# Design review: a minibinder against an alphaproteobacterial helix-turn-helix protein

The starting design is a 93-residue helical minibinder, modelled against a helix-turn-helix domain-containing protein from Alphaproteobacteria.

Target sequence: MDLSDQAQHARKLPTREAATYLGIGASTLNKLRIFGGGPKFISIGTRVVYDPRDLDAWCAGKKRSSTSDVASAKEAA

Starting binder: SIAKAIAQILKEIETQDFDKPKPGIGKAIDAFSVKDLKFVIRATKKAIKKTKRDIKKARGDKKKERRLKRNLSDFKLFLIVVKNKYAEKKAAQ

Co-folded model of the target and the binder:
Amino acid sequence: MDLSDQAQHARKLPTREAATYLGIGASTLNKLRIFGGGPKFISIGTRVVYDPRDLDAWCAGKKRSSTSDVASAKEAA
Amino acid sequence: SIAKAIAQILKEIETQDFDKPKPGIGKAIDAFSVKDLKFVIRATKKAIKKTKRDIKKARGDKKKERRLKRNLSDFKLFLIVVKNKYAEKKAAQ
């Protein structure tokens, strides 16, 4: 069964779950939305959700830019 | 002026209620030139240093100390964001 990729793309994550996915604090992810430089997000009224594909893309960009950045420093083995 | 705009952004960071955010900081940073971003970086570093001194002066006032430490953390995160934007725009030249 080759559907795990589609299941991941179908489910969006609220801020708390997205922060856990990235290995950073939820307050940090909230602040990145204000300052910029964080992952893409979807805003529906007052709700914010994240697509795991956008979270992965954001992490991929961070690997190339810095060893001390927010995403890569929090990676648990 | 660019200096006034930067000062206002830093003041907004100190007063920002992240539970009820006011948009605009990210859009402003996205619009700044490479030269302007260098000035933002310098000003943010100055704010960090001033905040560290203010924390030392607030010794004994727990509420003020907590607020200043939050400001320091926010300025440090903002510095990372601005440095990353600077590097991104510089590489695109």

The binder gathers around target F35, touching it with I13 from helix 1, F18 from the following loop, I25 from helix 2, and L77, F78 and V81 from helix 4. Binder F18 and P21 lie against target I34, whose backbone hydrogen-bonds to that of binder G26. Binder D74 forms a salt bridge with target K31.

All structures here are computer models, and every effect on binding is predicted from them rather than measured. Each mutant is built on and compared with the reference, the best design up to that point.

## 1. F78->L

Binder F78, in helix 4, rests against target F35. Leucine here is expected to reduce affinity sharply, and the mutant has no reliable modelled position on the target. Leucine is still hydrophobic, so the larger, flat ring probably matters, either for meeting F35 or for supporting the binder's fold.

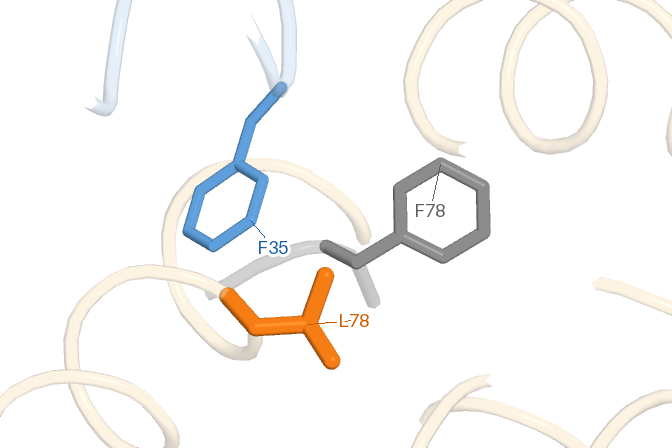
F78->L beside target F35, with the old side chain gray, the new one orange and the target blue. Only one of the repeated predictions is pictured each time, with dashes for its possible hydrogen bonds; the discussion ignores those that don't recur across predictions.

## 2. L77->F

Binder L77, also in helix 4, sits among target T28, K31, L32 and F35. The mutation is expected to reduce affinity. Phenylalanine touches the same residues, but the binder shifts. Its F18 gains backbone hydrogen bonds to target N30 and R33, while P21 moves from target I34 to T46 and D74 loses its packing against K31. The ring may be too bulky for the original fit.

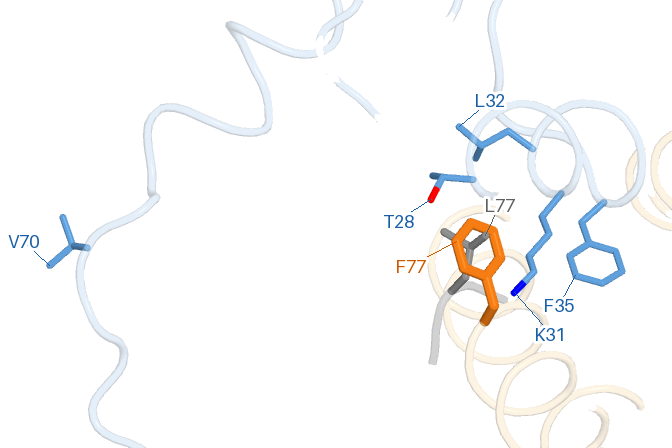
L77->F with target T28, K31, L32, F35 and V70.

## 3. I13->M

From helix 1, binder I13 reaches target F35. A change to methionine is expected to reduce affinity. The F35 contact survives, but the binder moves and its P21 leaves target I34. Branched isoleucine may hold this region more firmly than a flexible chain does.

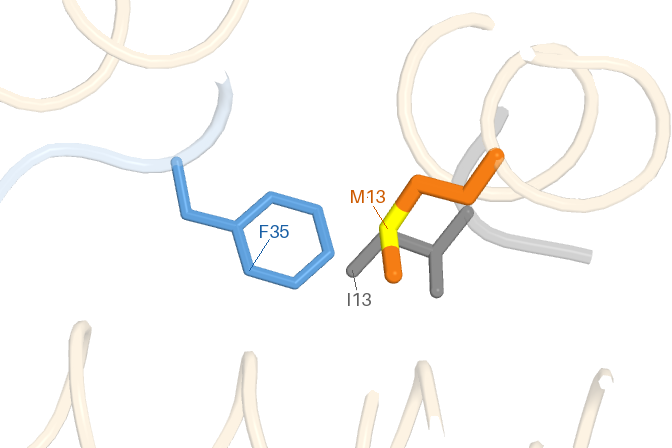
I13->M next to target F35.

## 4. I25->E

Binder I25 meets target F35 from helix 2. Glutamate is expected to reduce affinity greatly, and no dependable binding arrangement emerges. A likely cause is the cost of stripping water from a charged group to place it against a hydrophobic surface.

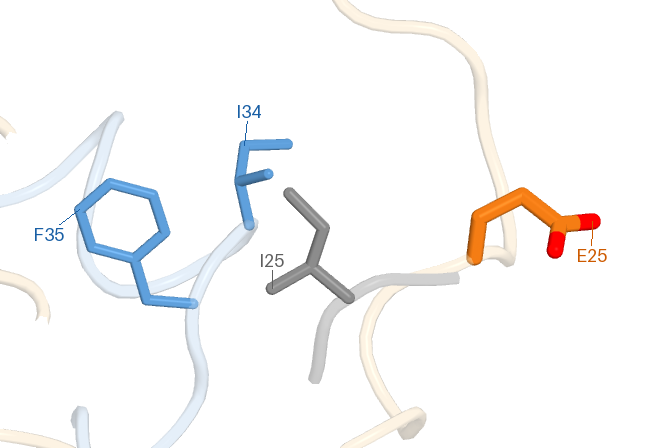
I25->E overlaid on the reference pose, near target I34 and F35.

## 5. I13->T

This mutant puts threonine in place of binder I13, which touches target F35. It is expected to reduce affinity by a wide margin, and the binder cannot be placed with confidence. Threonine keeps isoleucine's branching but is smaller and more polar, suggesting that hydrophobic bulk matters along with shape.

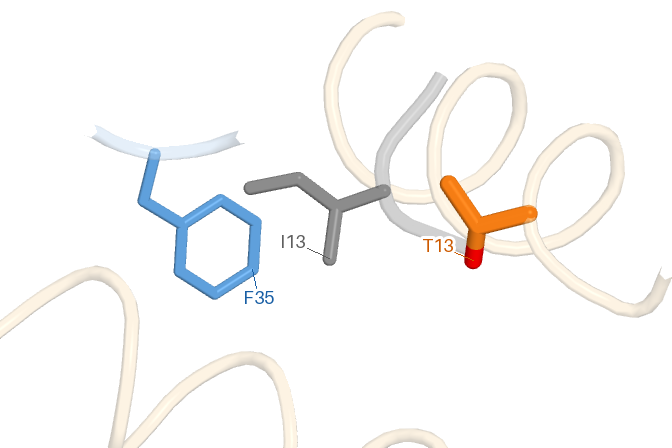
I13->T overlaid on the reference pose, beside target F35.

## 6. N84->W

Binder N84, farther along helix 4, only grazes target K62. Tryptophan is expected to enhance affinity, and this mutant becomes the reference. The new side chain lies against target L32, G37, W58, K62 and D69. Its broad ring system probably helps by covering a patch beyond F35 that asparagine leaves mostly open.

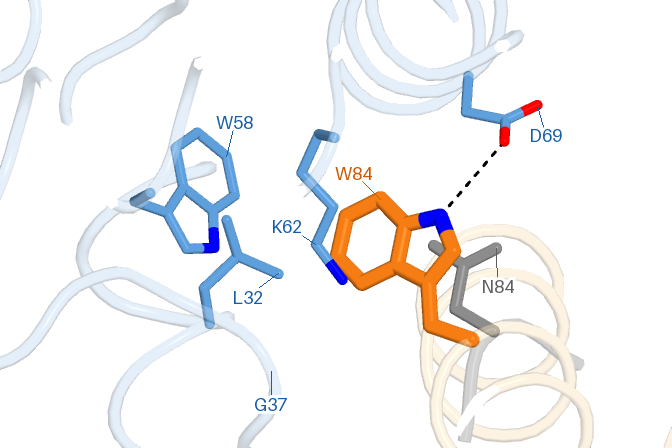
N84->W with target L32, G37, W58, K62 and D69.

## 7. F18->Y/V81->T

The binder's loop residue F18 contacts target K31, I34 and F35, while its V81 in helix 4 contacts F35 and G36. Together the mutations are expected to enhance affinity, and both join W84 in the reference. Y18 keeps K31 and I34, and T81 keeps F35. Each mutation adds a hydroxyl, but the contacts do not explain the gain, and neither can be credited alone.

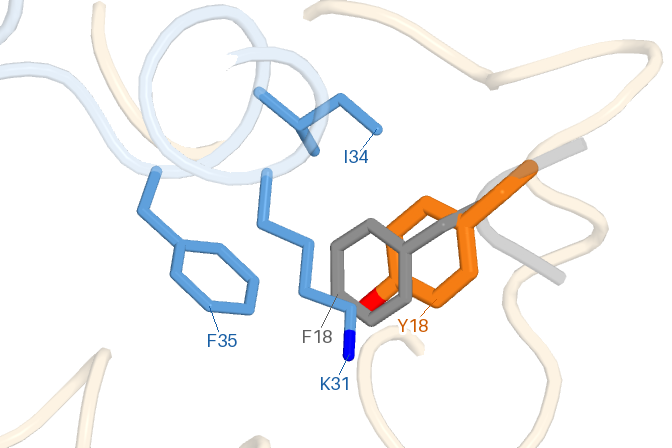
F18->Y with target K31, I34 and F35.

## 8. W84->R

In the reference, binder W84 touches target L32, G37, W58, K62, D69 and A73, and hydrogen-bonds to D69. Arginine is expected to reduce affinity severely. It retains W58 and K62 and hydrogen-bonds to the W58 backbone, but binder T81 loses target F35. Less hydrophobic coverage and a positive charge close to K62 probably both contribute.

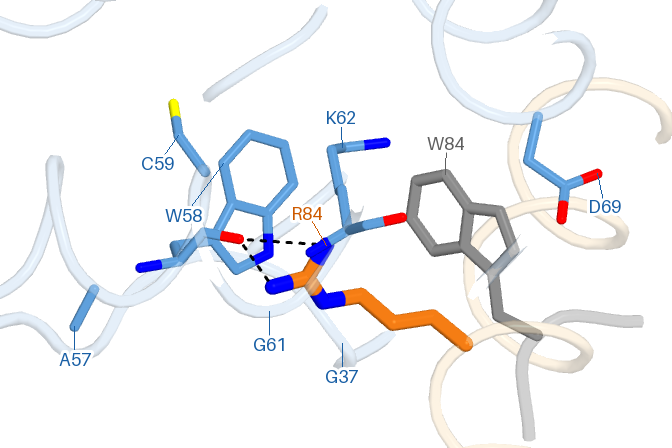
W84->R amid target residues including G37, W58, K62 and D69.

## 9. I25->Y

Binder I25 now lies against both target I34 and F35. Replacing it with tyrosine is expected to reduce affinity sharply. Y25 keeps both contacts and makes a backbone hydrogen bond with I34, while binder P21 loses I34. The ring may crowd the neighbouring loop, though these modest changes hardly account for so large an effect.

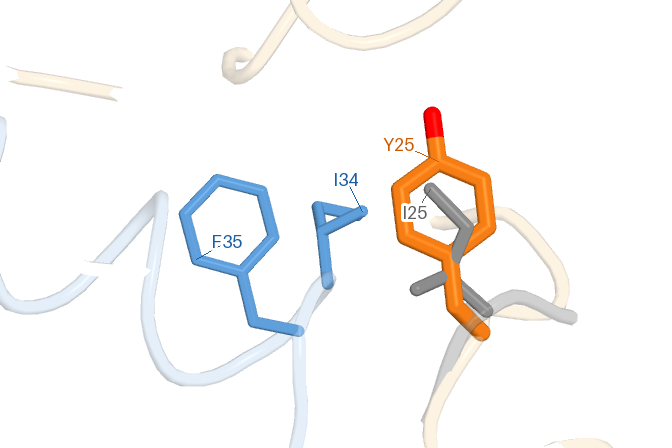
I25->Y beside target I34 and F35.

## 10. I13->M

Methionine again replaces binder I13 against target F35, this time alongside Y18, T81 and W84. As before, it is expected to reduce affinity. M13 still meets F35, and binder I25 and G26 gain backbone hydrogen bonds with target I34 and F35, respectively. Binder P21 trades target I34 for T46, hinting at a rearrangement that the new bonds do not pay for.

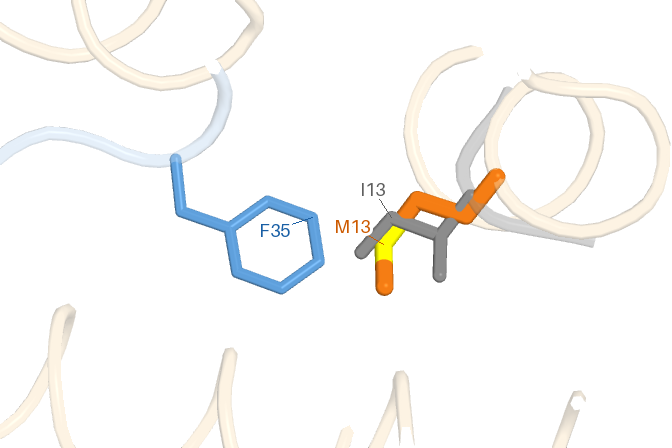
I13->M and target F35.

## 11. D74->V

Binder D74, in helix 4, lies against target K31 and pairs with its charge. Valine is expected to reduce affinity. It touches K31 and F35, and binder Y18 also gains F35, but the salt bridge is gone. The charge pair appears to be worth more than the added nonpolar contact.

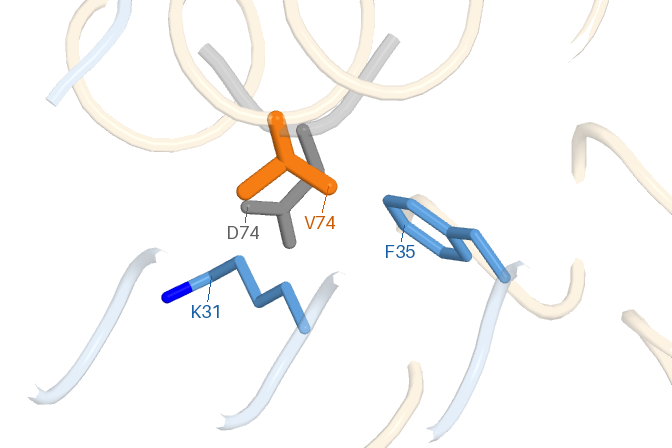
D74->V with target K31 and F35.

## 12. Q16->Y

The binder's loop residue Q16 touches target I34 in the reference. The tyrosine mutant is expected to reduce affinity. Y16 also meets I34, but binder P21 no longer does, so the larger side chain may disturb how the loop sits.

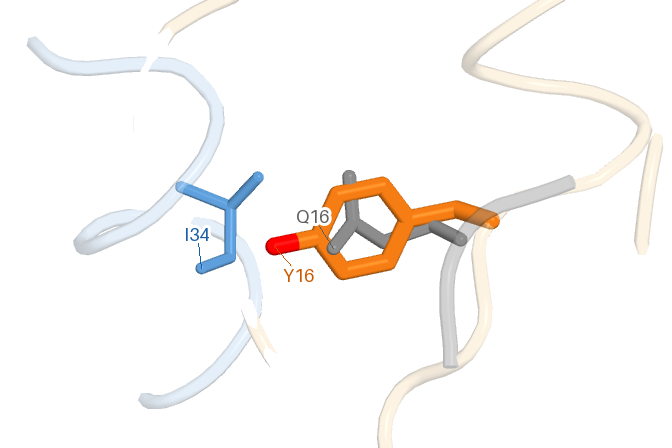
Q16->Y next to target I34.

## 13. W84->A

Binder W84 spans target L32, G37, W58, K62, D69 and A73. Trimming it to alanine is expected to reduce affinity greatly. A84 makes no consistent contact, and binder T81 loses target F35. Since no charge is introduced, losing the ring's packing seems enough for a large penalty.

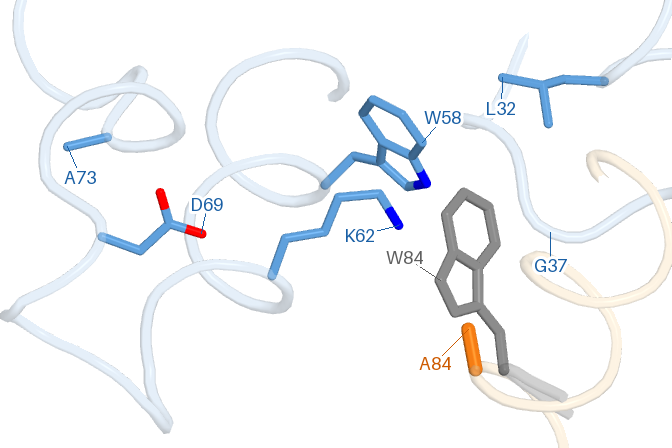
W84->A with target L32, G37, W58, K62, D69 and A73.

## 14. Y18->F/W84->R

Binder Y18 touches target K31 and I34, and binder W84 covers the patch around target W58. The double mutation is expected to reduce affinity severely. F18 keeps tyrosine's contacts, while R84 gives up the packing and sits near the like charge of target K62. Binder S73 and L77 also lose contacts near the target's C-terminus. Arginine is the likely main cause, given its effect alone in mutant 8.

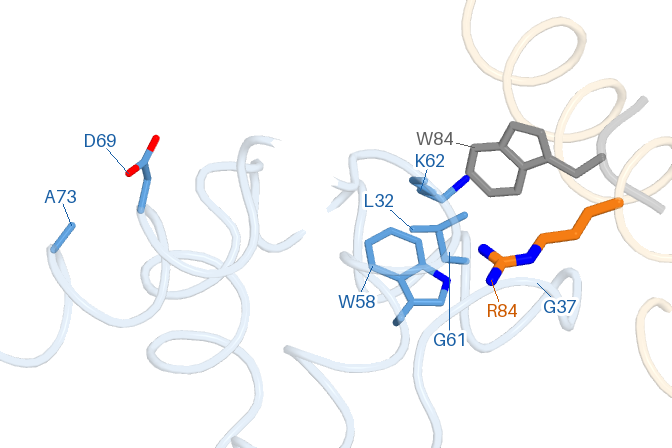
W84->R among target residues including L32, W58, K62 and D69.

## 15. Y18->W

Here tryptophan replaces binder Y18, which rests on target K31 and I34. This is expected to enhance affinity, and W18 is carried into the reference. It keeps both contacts and reaches target F35 as well. The wider ring probably covers this patch more fully, outweighing the contacts that binder S73 loses with target A76, and binder L77 with A73 and A76.

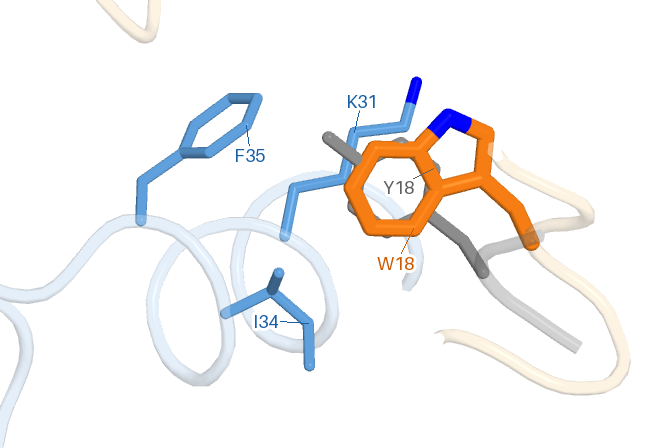
Y18->W with target K31, I34 and F35.

## 16. A87->M

Binder A87, late in helix 4, has no consistent contact with the target. Methionine is expected to leave affinity about the same, so the reference keeps alanine. M87 finds no steady partner either, suggesting that the position lies outside the interface.

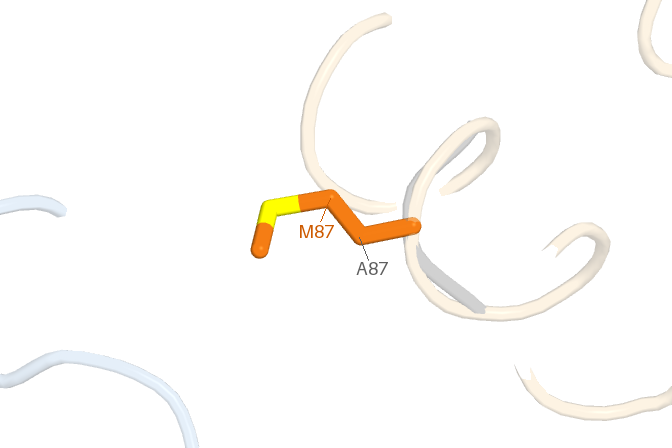
A87->M with the reference binder overlaid on the mutant's pose and no target residue near enough to draw.

## 17. L77->A

Alanine replaces binder L77, which nestles among target T28, K31, L32 and F35. The mutation is expected to reduce affinity sharply, and the binder's placement becomes uncertain. A methyl group probably leaves a hollow in the middle of the interface. Taken with mutant 2, this suggests a space suited to leucine's size.

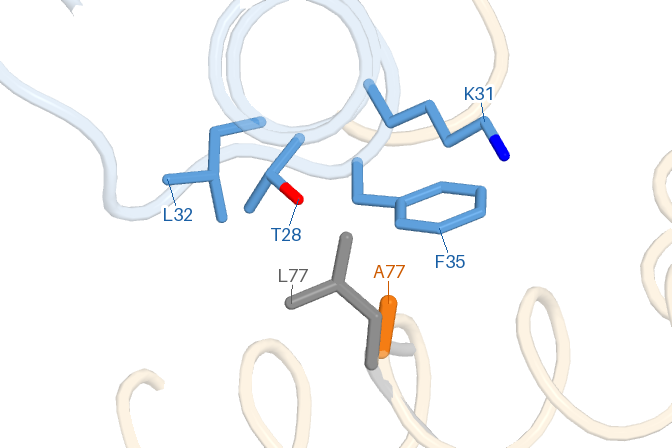
L77->A overlaid on the reference pose, with target T28, K31, L32 and F35.

## The resulting design and what the target favors

The best design is mutant 15, which carries F18->W/V81->T/N84->W relative to the start. Together these mutations are expected to enhance affinity greatly, and the interface is modelled with confidence.

Final binder: SIAKAIAQILKEIETQDWDKPKPGIGKAIDAFSVKDLKFVIRATKKAIKKTKRDIKKARGDKKKERRLKRNLSDFKLFLITVKWKYAEKKAAQ

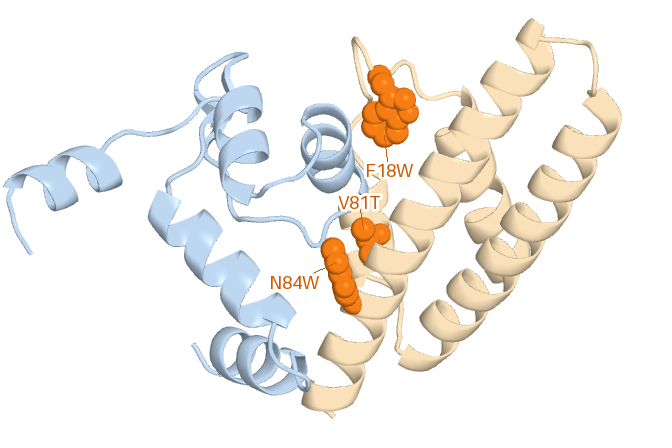
The final complex, with the target pale blue, the binder pale orange and side chains that differ from the start as orange spheres.

The predictions favor a closely fitted hydrophobic cluster around target F35, built from binder I13, I25, L77 and F78. Every replacement tried at these positions fares worse, even the hydrophobic ones, so shape appears to count. Around that cluster they favor tryptophan at binder position 18, over target K31, I34 and F35, and at position 84, over target L32, G37, W58 and K62. They also favor an acidic side chain at binder position 74, opposite target K31. Threonine is accommodated at position 81, though its own contribution is unknown.

The changes to avoid in the binder, according to the models, are shrinking positions 77, 78 or 84, putting polar or charged groups at 13 or 25, adding aromatic bulk at 16, 25 or 77, and placing a positive charge beside target K62. Several mutants with lower predicted affinity also lose the contact between binder P21 and target I34, so that loop arrangement looks worth preserving, even when an alternative offers extra hydrogen bonds.